Q: How does this 64-residue minibinder sit on its target, an adenine-specific DNA methyltransferase from Bacteroidota?

Target: MKMKDQVSLNKRIEQFLLENKLSEKTLSPEEIEFIQTYEGSGGQASKGATGEGLLHEFYTPDYVVELLWELAKRFGYDGGNILEPSIATGRMLKYAPKEATCVGFEINAVSAEIARLTYPNAIIHKGFFETAFLEAPRFTKRIQKGITWIKEYPFSLVIGNPPYGKYKNAYSSYFPSPAMAQIEMFFIYYGLLLLKSGGLLIYVISSNFLRNGNTYDKAKLEIEKIAVIEDAYRLPPVFKSSQVPVDIIVLRKK

Starting binder: MVEIILDYDDSDESLERARRKLSRELGGDISKEAVIRFLRSRGGRFRFIYRILDDERLEEILNR

Predicted structure:
């Protein structure tokens, strides 16, 4: 679909959601399929202390999602709590066990609403993943208040396709590791921190995790202190709008 | 599917063999140093398999 067509489709979906909120009706499967065609920008465009940067949310094709869940099962995921730290519209949850508790983070309000409508039992926090690690009561106009309820969940699985891209936001100074400047390294390390010992992290990630890169080597050293690599896969070009090489990584929390 | 199999233990010789194999198979595309660091963190004797997928519905959902 062309970019102009997607912008028009997104606007139609936004109008539908507004009208549905007023009517309070339960959505049909066809209506769920419709709103799931929404493609958010990742929500960076007018946010953050620096105000610059656009996070790229890549639509994860269903067969890639299916593979991630097959890997979760293969490496011993057995139905414990699930974290998706950049859940977007919730496509990653398609193959989650129905009885599992799923927690998600998403900064785009429209995407978060679609995820809630599609997966009403999931706990979708509209906010930055960073807020899971801020000490309360940290609050400014640029910094969302930290959340404390996340600590009540022992997670068995962190799964997702976290955003790629260069940005600097208002949260960066609150995290002690200077190596966490790249968003994907942050999502790996801090996702691992929420896992119980023996839990799994499975991401679609840029190839930077497994490539040489002076900027990221410090982050990789910190990650290896708390996790081991179980497996890795190089994906073919699966994203319609990107030529960036991507991998699936499977990490186990020590 | 192409499989890069790294059999290794804690010895420097074993890890260097793993590094050289990774370099040959990937032509420097993936950081062998980063992978070696993770292999060392596991300790003991292990086999690691890195897989390059070319599709066929992701290799029949990874040989289910």

A: All structures and binding outcomes here are computed predictions, not measurements. The binder's second strand pairs with target Ala232 and Arg234 through backbone hydrogen bonds. Its second helix sets Phe38 against target Phe209 and Ile229, and its tail lies along the target helix bearing Tyr63 and Leu67. This design is the first template, the running best on which each variant is built.

Q: What is the expected outcome of D29Y+R42Y+D55M?

A: Probably greatly diminished binding. Binder loop residue Arg42 hydrogen-bonds to the backbone of target Ile229 and forms a salt bridge with Glu230, which tyrosine cannot do. Both replaced aspartates only graze the target. The variant has no reliable placement, so blame cannot be assigned.

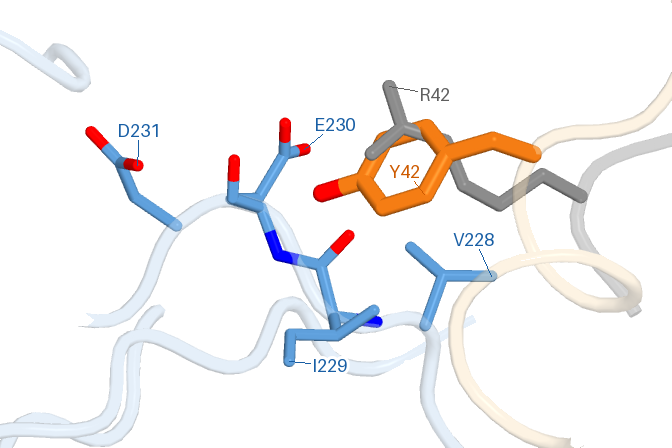
R42Y overlaid on the template's pose, with the old side chain gray, the new one orange and target Val228 through Asp231 blue. In every panel, a dashed line is a polar contact in that particular model; only those that persist from model to model count as bonds in the text.

Q: How would R37N+R51K+L62H change engagement?

A: It is predicted to weaken it sharply. Binder Arg37 and Arg51 form salt bridges with target Glu224 and Asp231, while Leu62 in the tail rests against target Leu67, Leu71 and Tyr233. The new contacts are uncertain, but shorter reach, lost charge and a more polar tail could all contribute.

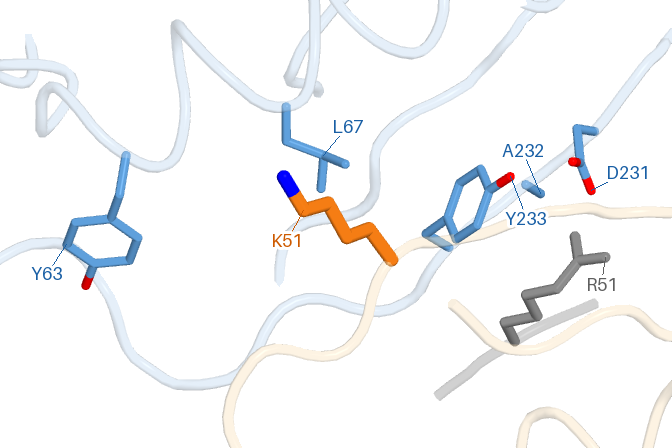
R51K overlaid on the template's pose, near target Asp231, Ala232 and Tyr233.

Q: Is D29P+L53F likely to reinforce the interaction?

A: No, it is expected to undermine it. Binder Leu53 lies against target Tyr233 and pairs its backbone with Arg234. Phenylalanine might crowd that strand, or proline might distort the binder loop near target Arg211, but the modelled complex is too uncertain to tell.

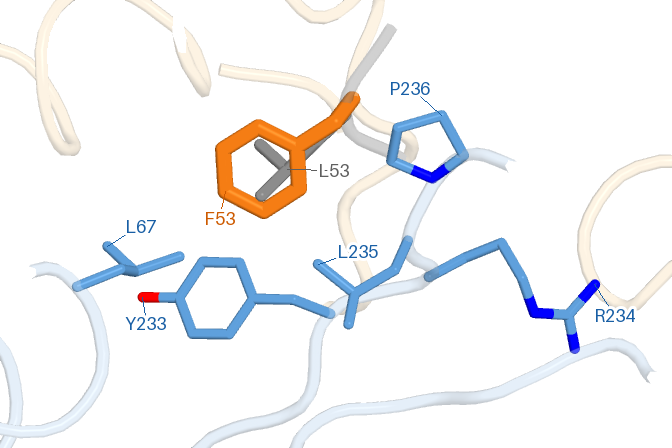
L53F beside target Leu67, Tyr233 and Arg234.

Q: Does I49A weaken or strengthen the association?

A: It weakens it, by prediction. Binder Ile49 only brushes target Asp231 and Ala232, and the variant has no dependable pose, so contacts do not explain this. Its beta-branched side chain may help keep the pairing strand in shape.

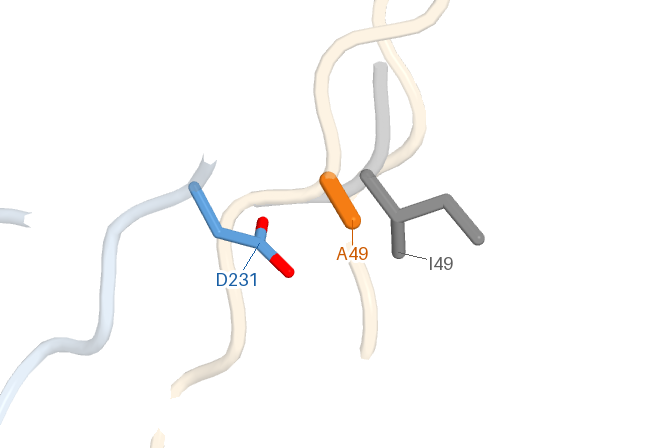
I49A beside target Asp231.

Q: Is I49Y+D54E+L62Y going to bind worse?

A: Yes, predicted binding is worse. Binder Ile49 and Asp54 hardly meet the target, whereas Leu62 occupies a hydrophobic patch where tyrosine may be too large. With three substitutions and no settled pose, that remains a guess.

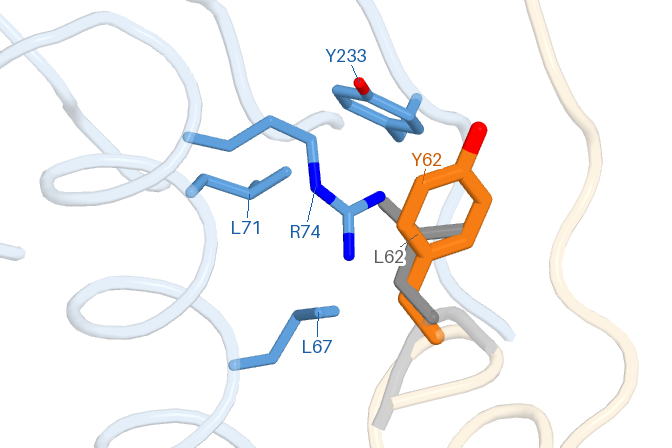
L62Y among target Leu67, Leu71, Arg74 and Tyr233.

Q: Which binds more strongly, D29E+F38H or the template?

A: The template, as modelled. Binder Asp29 is peripheral, but Phe38 nestles among target Phe209, Ile223, Val228 and Ile229. The more polar histidine plausibly suits these oily neighbours less well, though its position cannot be established.

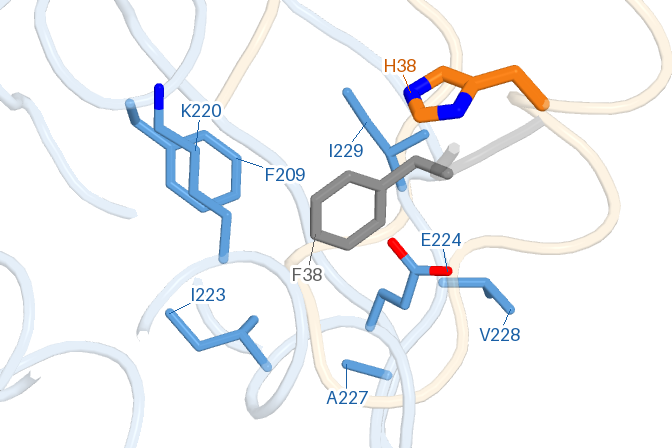
F38H overlaid on the template's pose, among target Phe209, Ile223 and Ile229.

Q: What outcome is expected from S41Q+I61Y?

A: Much poorer predicted binding. Binder Ser41 skims target Glu224 from the second helix, while Ile61 in the tail lies against target Glu66, Leu67 and Glu70. Both substitutions add bulk that may not fit, and no trustworthy arrangement emerges.

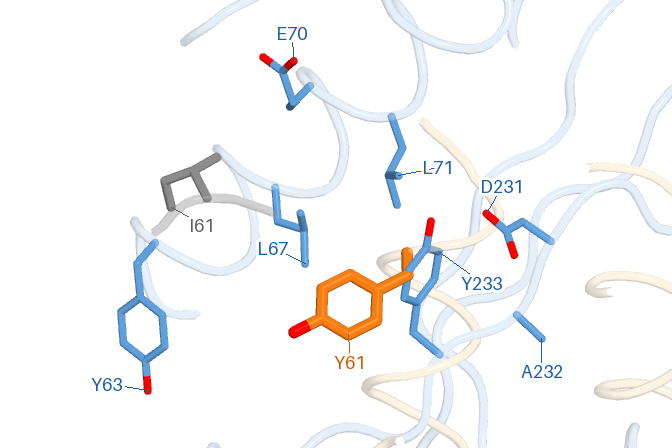
I61Y overlaid on the template's pose, near target Tyr63, Leu67 and Glu70.

Q: How would A34L+F46R affect engagement?

A: It greatly strengthens predicted engagement, and this variant becomes the template. On the binder's second helix, Ala34 touches target Lys220; leucine also reaches target Leu210, plausibly burying more hydrophobic surface. Binder position 46 makes no lasting contact either way, but neighbouring Arg45 takes over from Arg42 in the salt bridge to target Glu230, and binder Arg37 loses its bridge. Neither substitution can be credited alone.

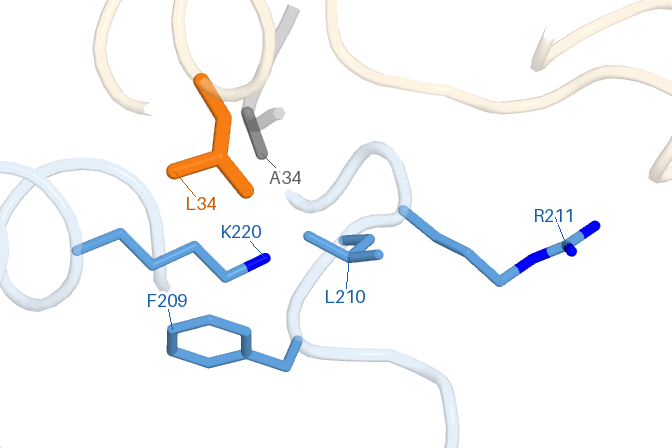
A34L beside target Phe209, Leu210 and Lys220.

Q: Is the interaction likely to be reinforced by S31E+F48W+R51Y?

A: No, it is predicted to be severely undermined, leaving no clear pose. Binder Ser31 touches target Asn212, and binder Phe48 covers target Ile229, Asp231 and Ala232. Larger side chains may crowd both sites, and tyrosine cannot reproduce Arg51's salt bridge to target Asp231.

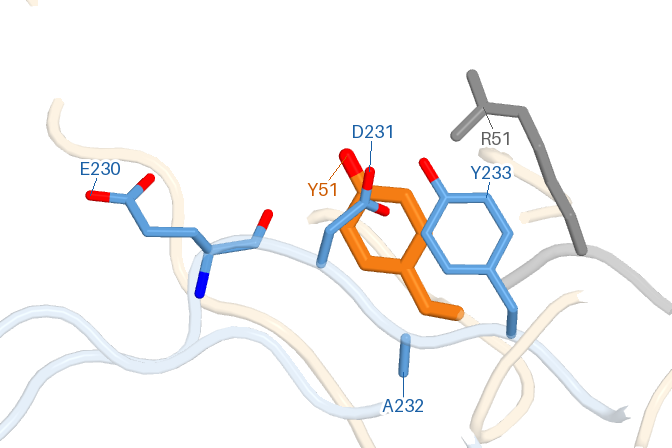
R51Y overlaid on the template's pose, beside target Glu230 through Tyr233.

Q: Does L62V weaken or strengthen the association?

A: It strengthens the computed association and joins the template. Like leucine, binder Val62 contacts target Leu67 and Tyr233, with a backbone hydrogen bond to Arg74, so local contacts do not explain the gain. Elsewhere, binder Arg37 regains its bridge to target Glu224, while binder Leu58 loses touch with target Leu235.

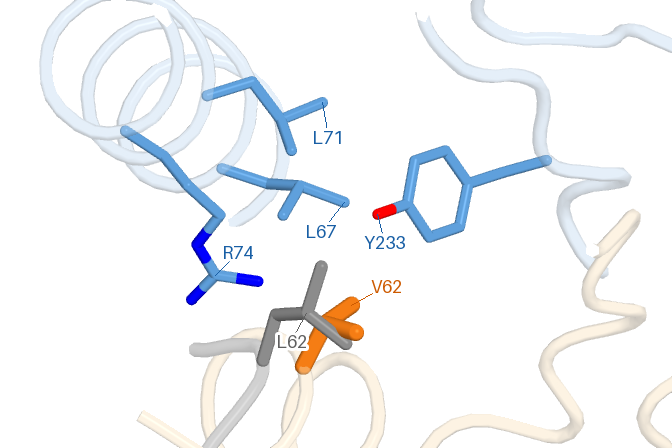
L62V among target Leu67, Leu71, Arg74 and Tyr233.

Q: Will G28W+I30W+S41K bind worse?

A: Yes, far worse by prediction, despite new contacts. The loop tryptophans, Trp28 and Trp30, meet target Arg211 and Leu210 respectively. Binder Lys41 bridges to target Glu224 but approaches the like charge of target Lys254. That repulsion may matter, as may losing binder Asp29's hydrogen bond to target Asn212 and binder Arg45's salt bridge.

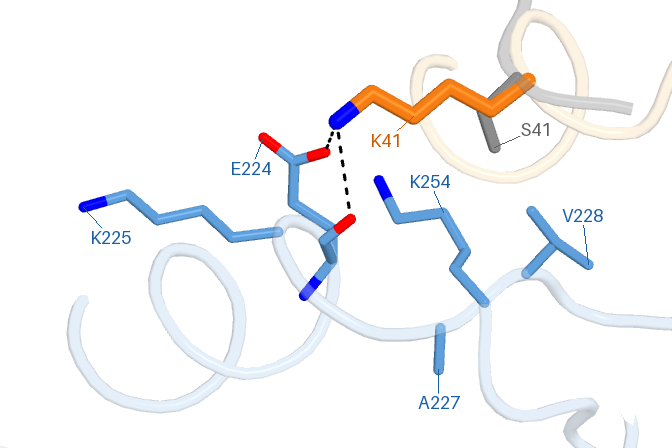
S41K near target Glu224 and Lys254.

Q: How does F38R+I61L rank against the template?

A: The template is expected to bind far more strongly. The variant cannot be placed with confidence, but arginine at binder position 38 would bring charge to the hydrophobic site by target Phe209 and Ile229, echoing the histidine variant. Reshaping binder Ile61 against target Leu67 could also contribute.

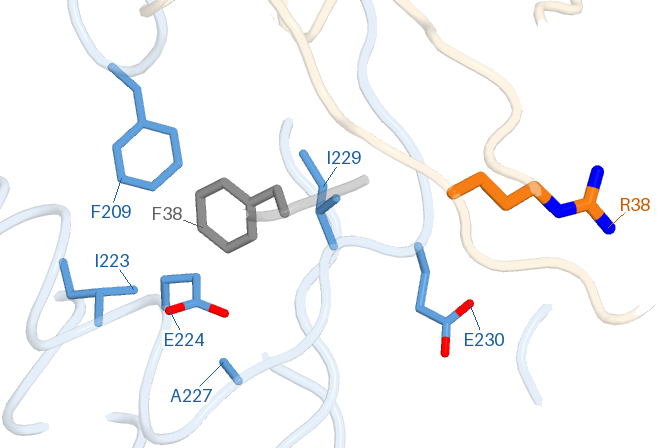
F38R overlaid on the template's pose, near target Phe209, Glu224 and Ile229.

Q: What is the expected outcome of R42Y+F48N?

A: A large drop in predicted binding, with the new contacts unresolved. Binder Arg42 hydrogen-bonds to the backbone of target Ile229, and binder Phe48 leans on that same residue. Losing both the long donor and the broad ring may loosen this region.

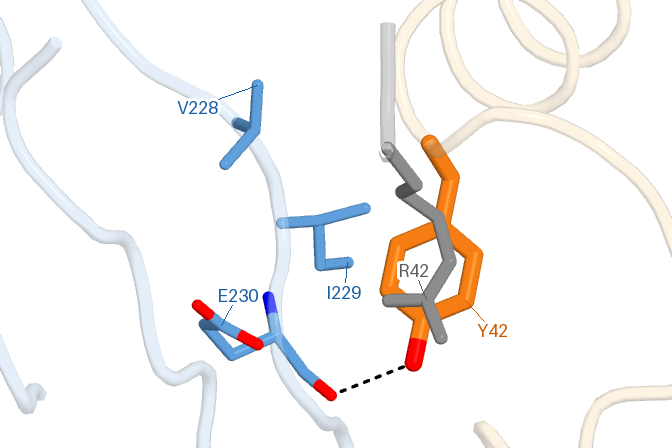
R42Y beside target Val228, Ile229 and Glu230.

Q: How would V2T+R19W+Y50F change engagement?

A: It strengthens modelled engagement, and all three substitutions enter the template. Binder Phe50 keeps tyrosine's contacts with target Leu210, Ala232, Tyr233 and Arg234 but gives up hydrogen bonds to Arg234 and Asp247, suggesting the hydroxyl is dispensable. Binder Leu34 and Phe38 also gain contacts with target Phe209 and Leu251 respectively. Positions 2 and 19, in the binder's first strand and helix, have no consistent target contact but could act indirectly.

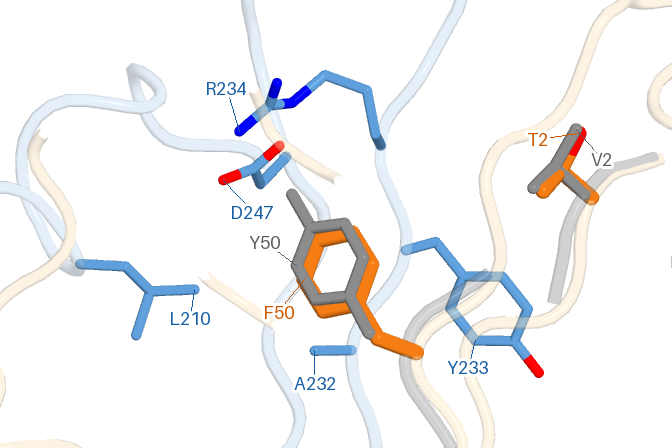
Y50F and V2T, shown with target Leu210, Tyr233, Arg234 and Asp247.

Q: Is F48K+R51V likely to reinforce the interaction?

A: No, a steep loss is predicted. Binder Lys48 abandons phenylalanine's contacts with target Ile229, Asp231 and Ala232. Binder Val51 keeps the backbone pairing but loses the bridge to target Asp231, and binder Phe38 loses much of its packing. Strand pairing alone appears insufficient.

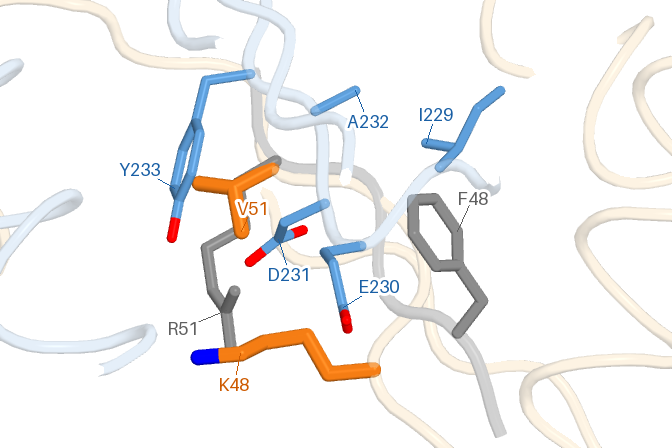
R51V and F48K along target Ile229 through Tyr233.

Q: Which design is best overall?

A: The one carrying V2T+R19W+A34L+F46R+Y50F+L62V, with a confidently modelled interface and far better predicted binding than the start.

Its sequence: MTEIILDYDDSDESLERAWRKLSRELGGDISKELVIRFLRSRGGRRRFIFRILDDERLEEIVNR

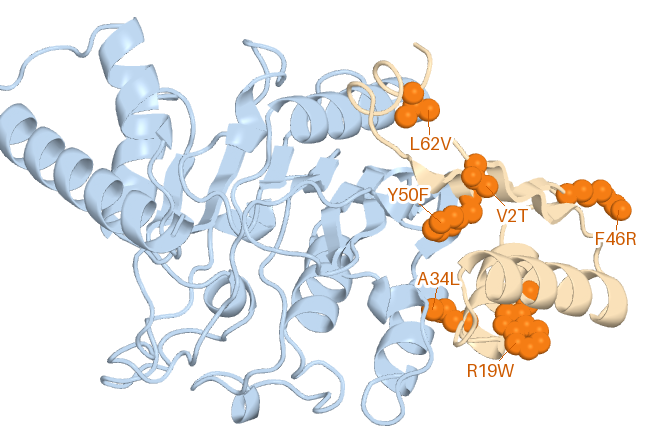
The whole final complex, with the target pale blue, the binder pale orange and side chains that differ from the start as orange spheres.

Q: What does this target want from a binder?

A: The predictions favor a strand paired with target Ala232 and Arg234 through binder Arg51 and Leu53, with phenylalanines at 48 and 50, and Arg51 bridging to target Asp231. On the binder's helix, they favor hydrophobic Leu34 and Phe38 facing target Phe209, Leu210 and Ile229, with nearby arginines meeting target Glu224 and Glu230. In the tail, they favor aliphatic Leu58, Ile61 and a compact Val62 around target Leu67.

They disfavor alanine at binder position 49. Less certainly, since these substitutions come in combinations, they disfavor polar or charged residues at 38 and 48, replacing Arg42 or Arg51, longer side chains at 41, and rings at 61 or 62.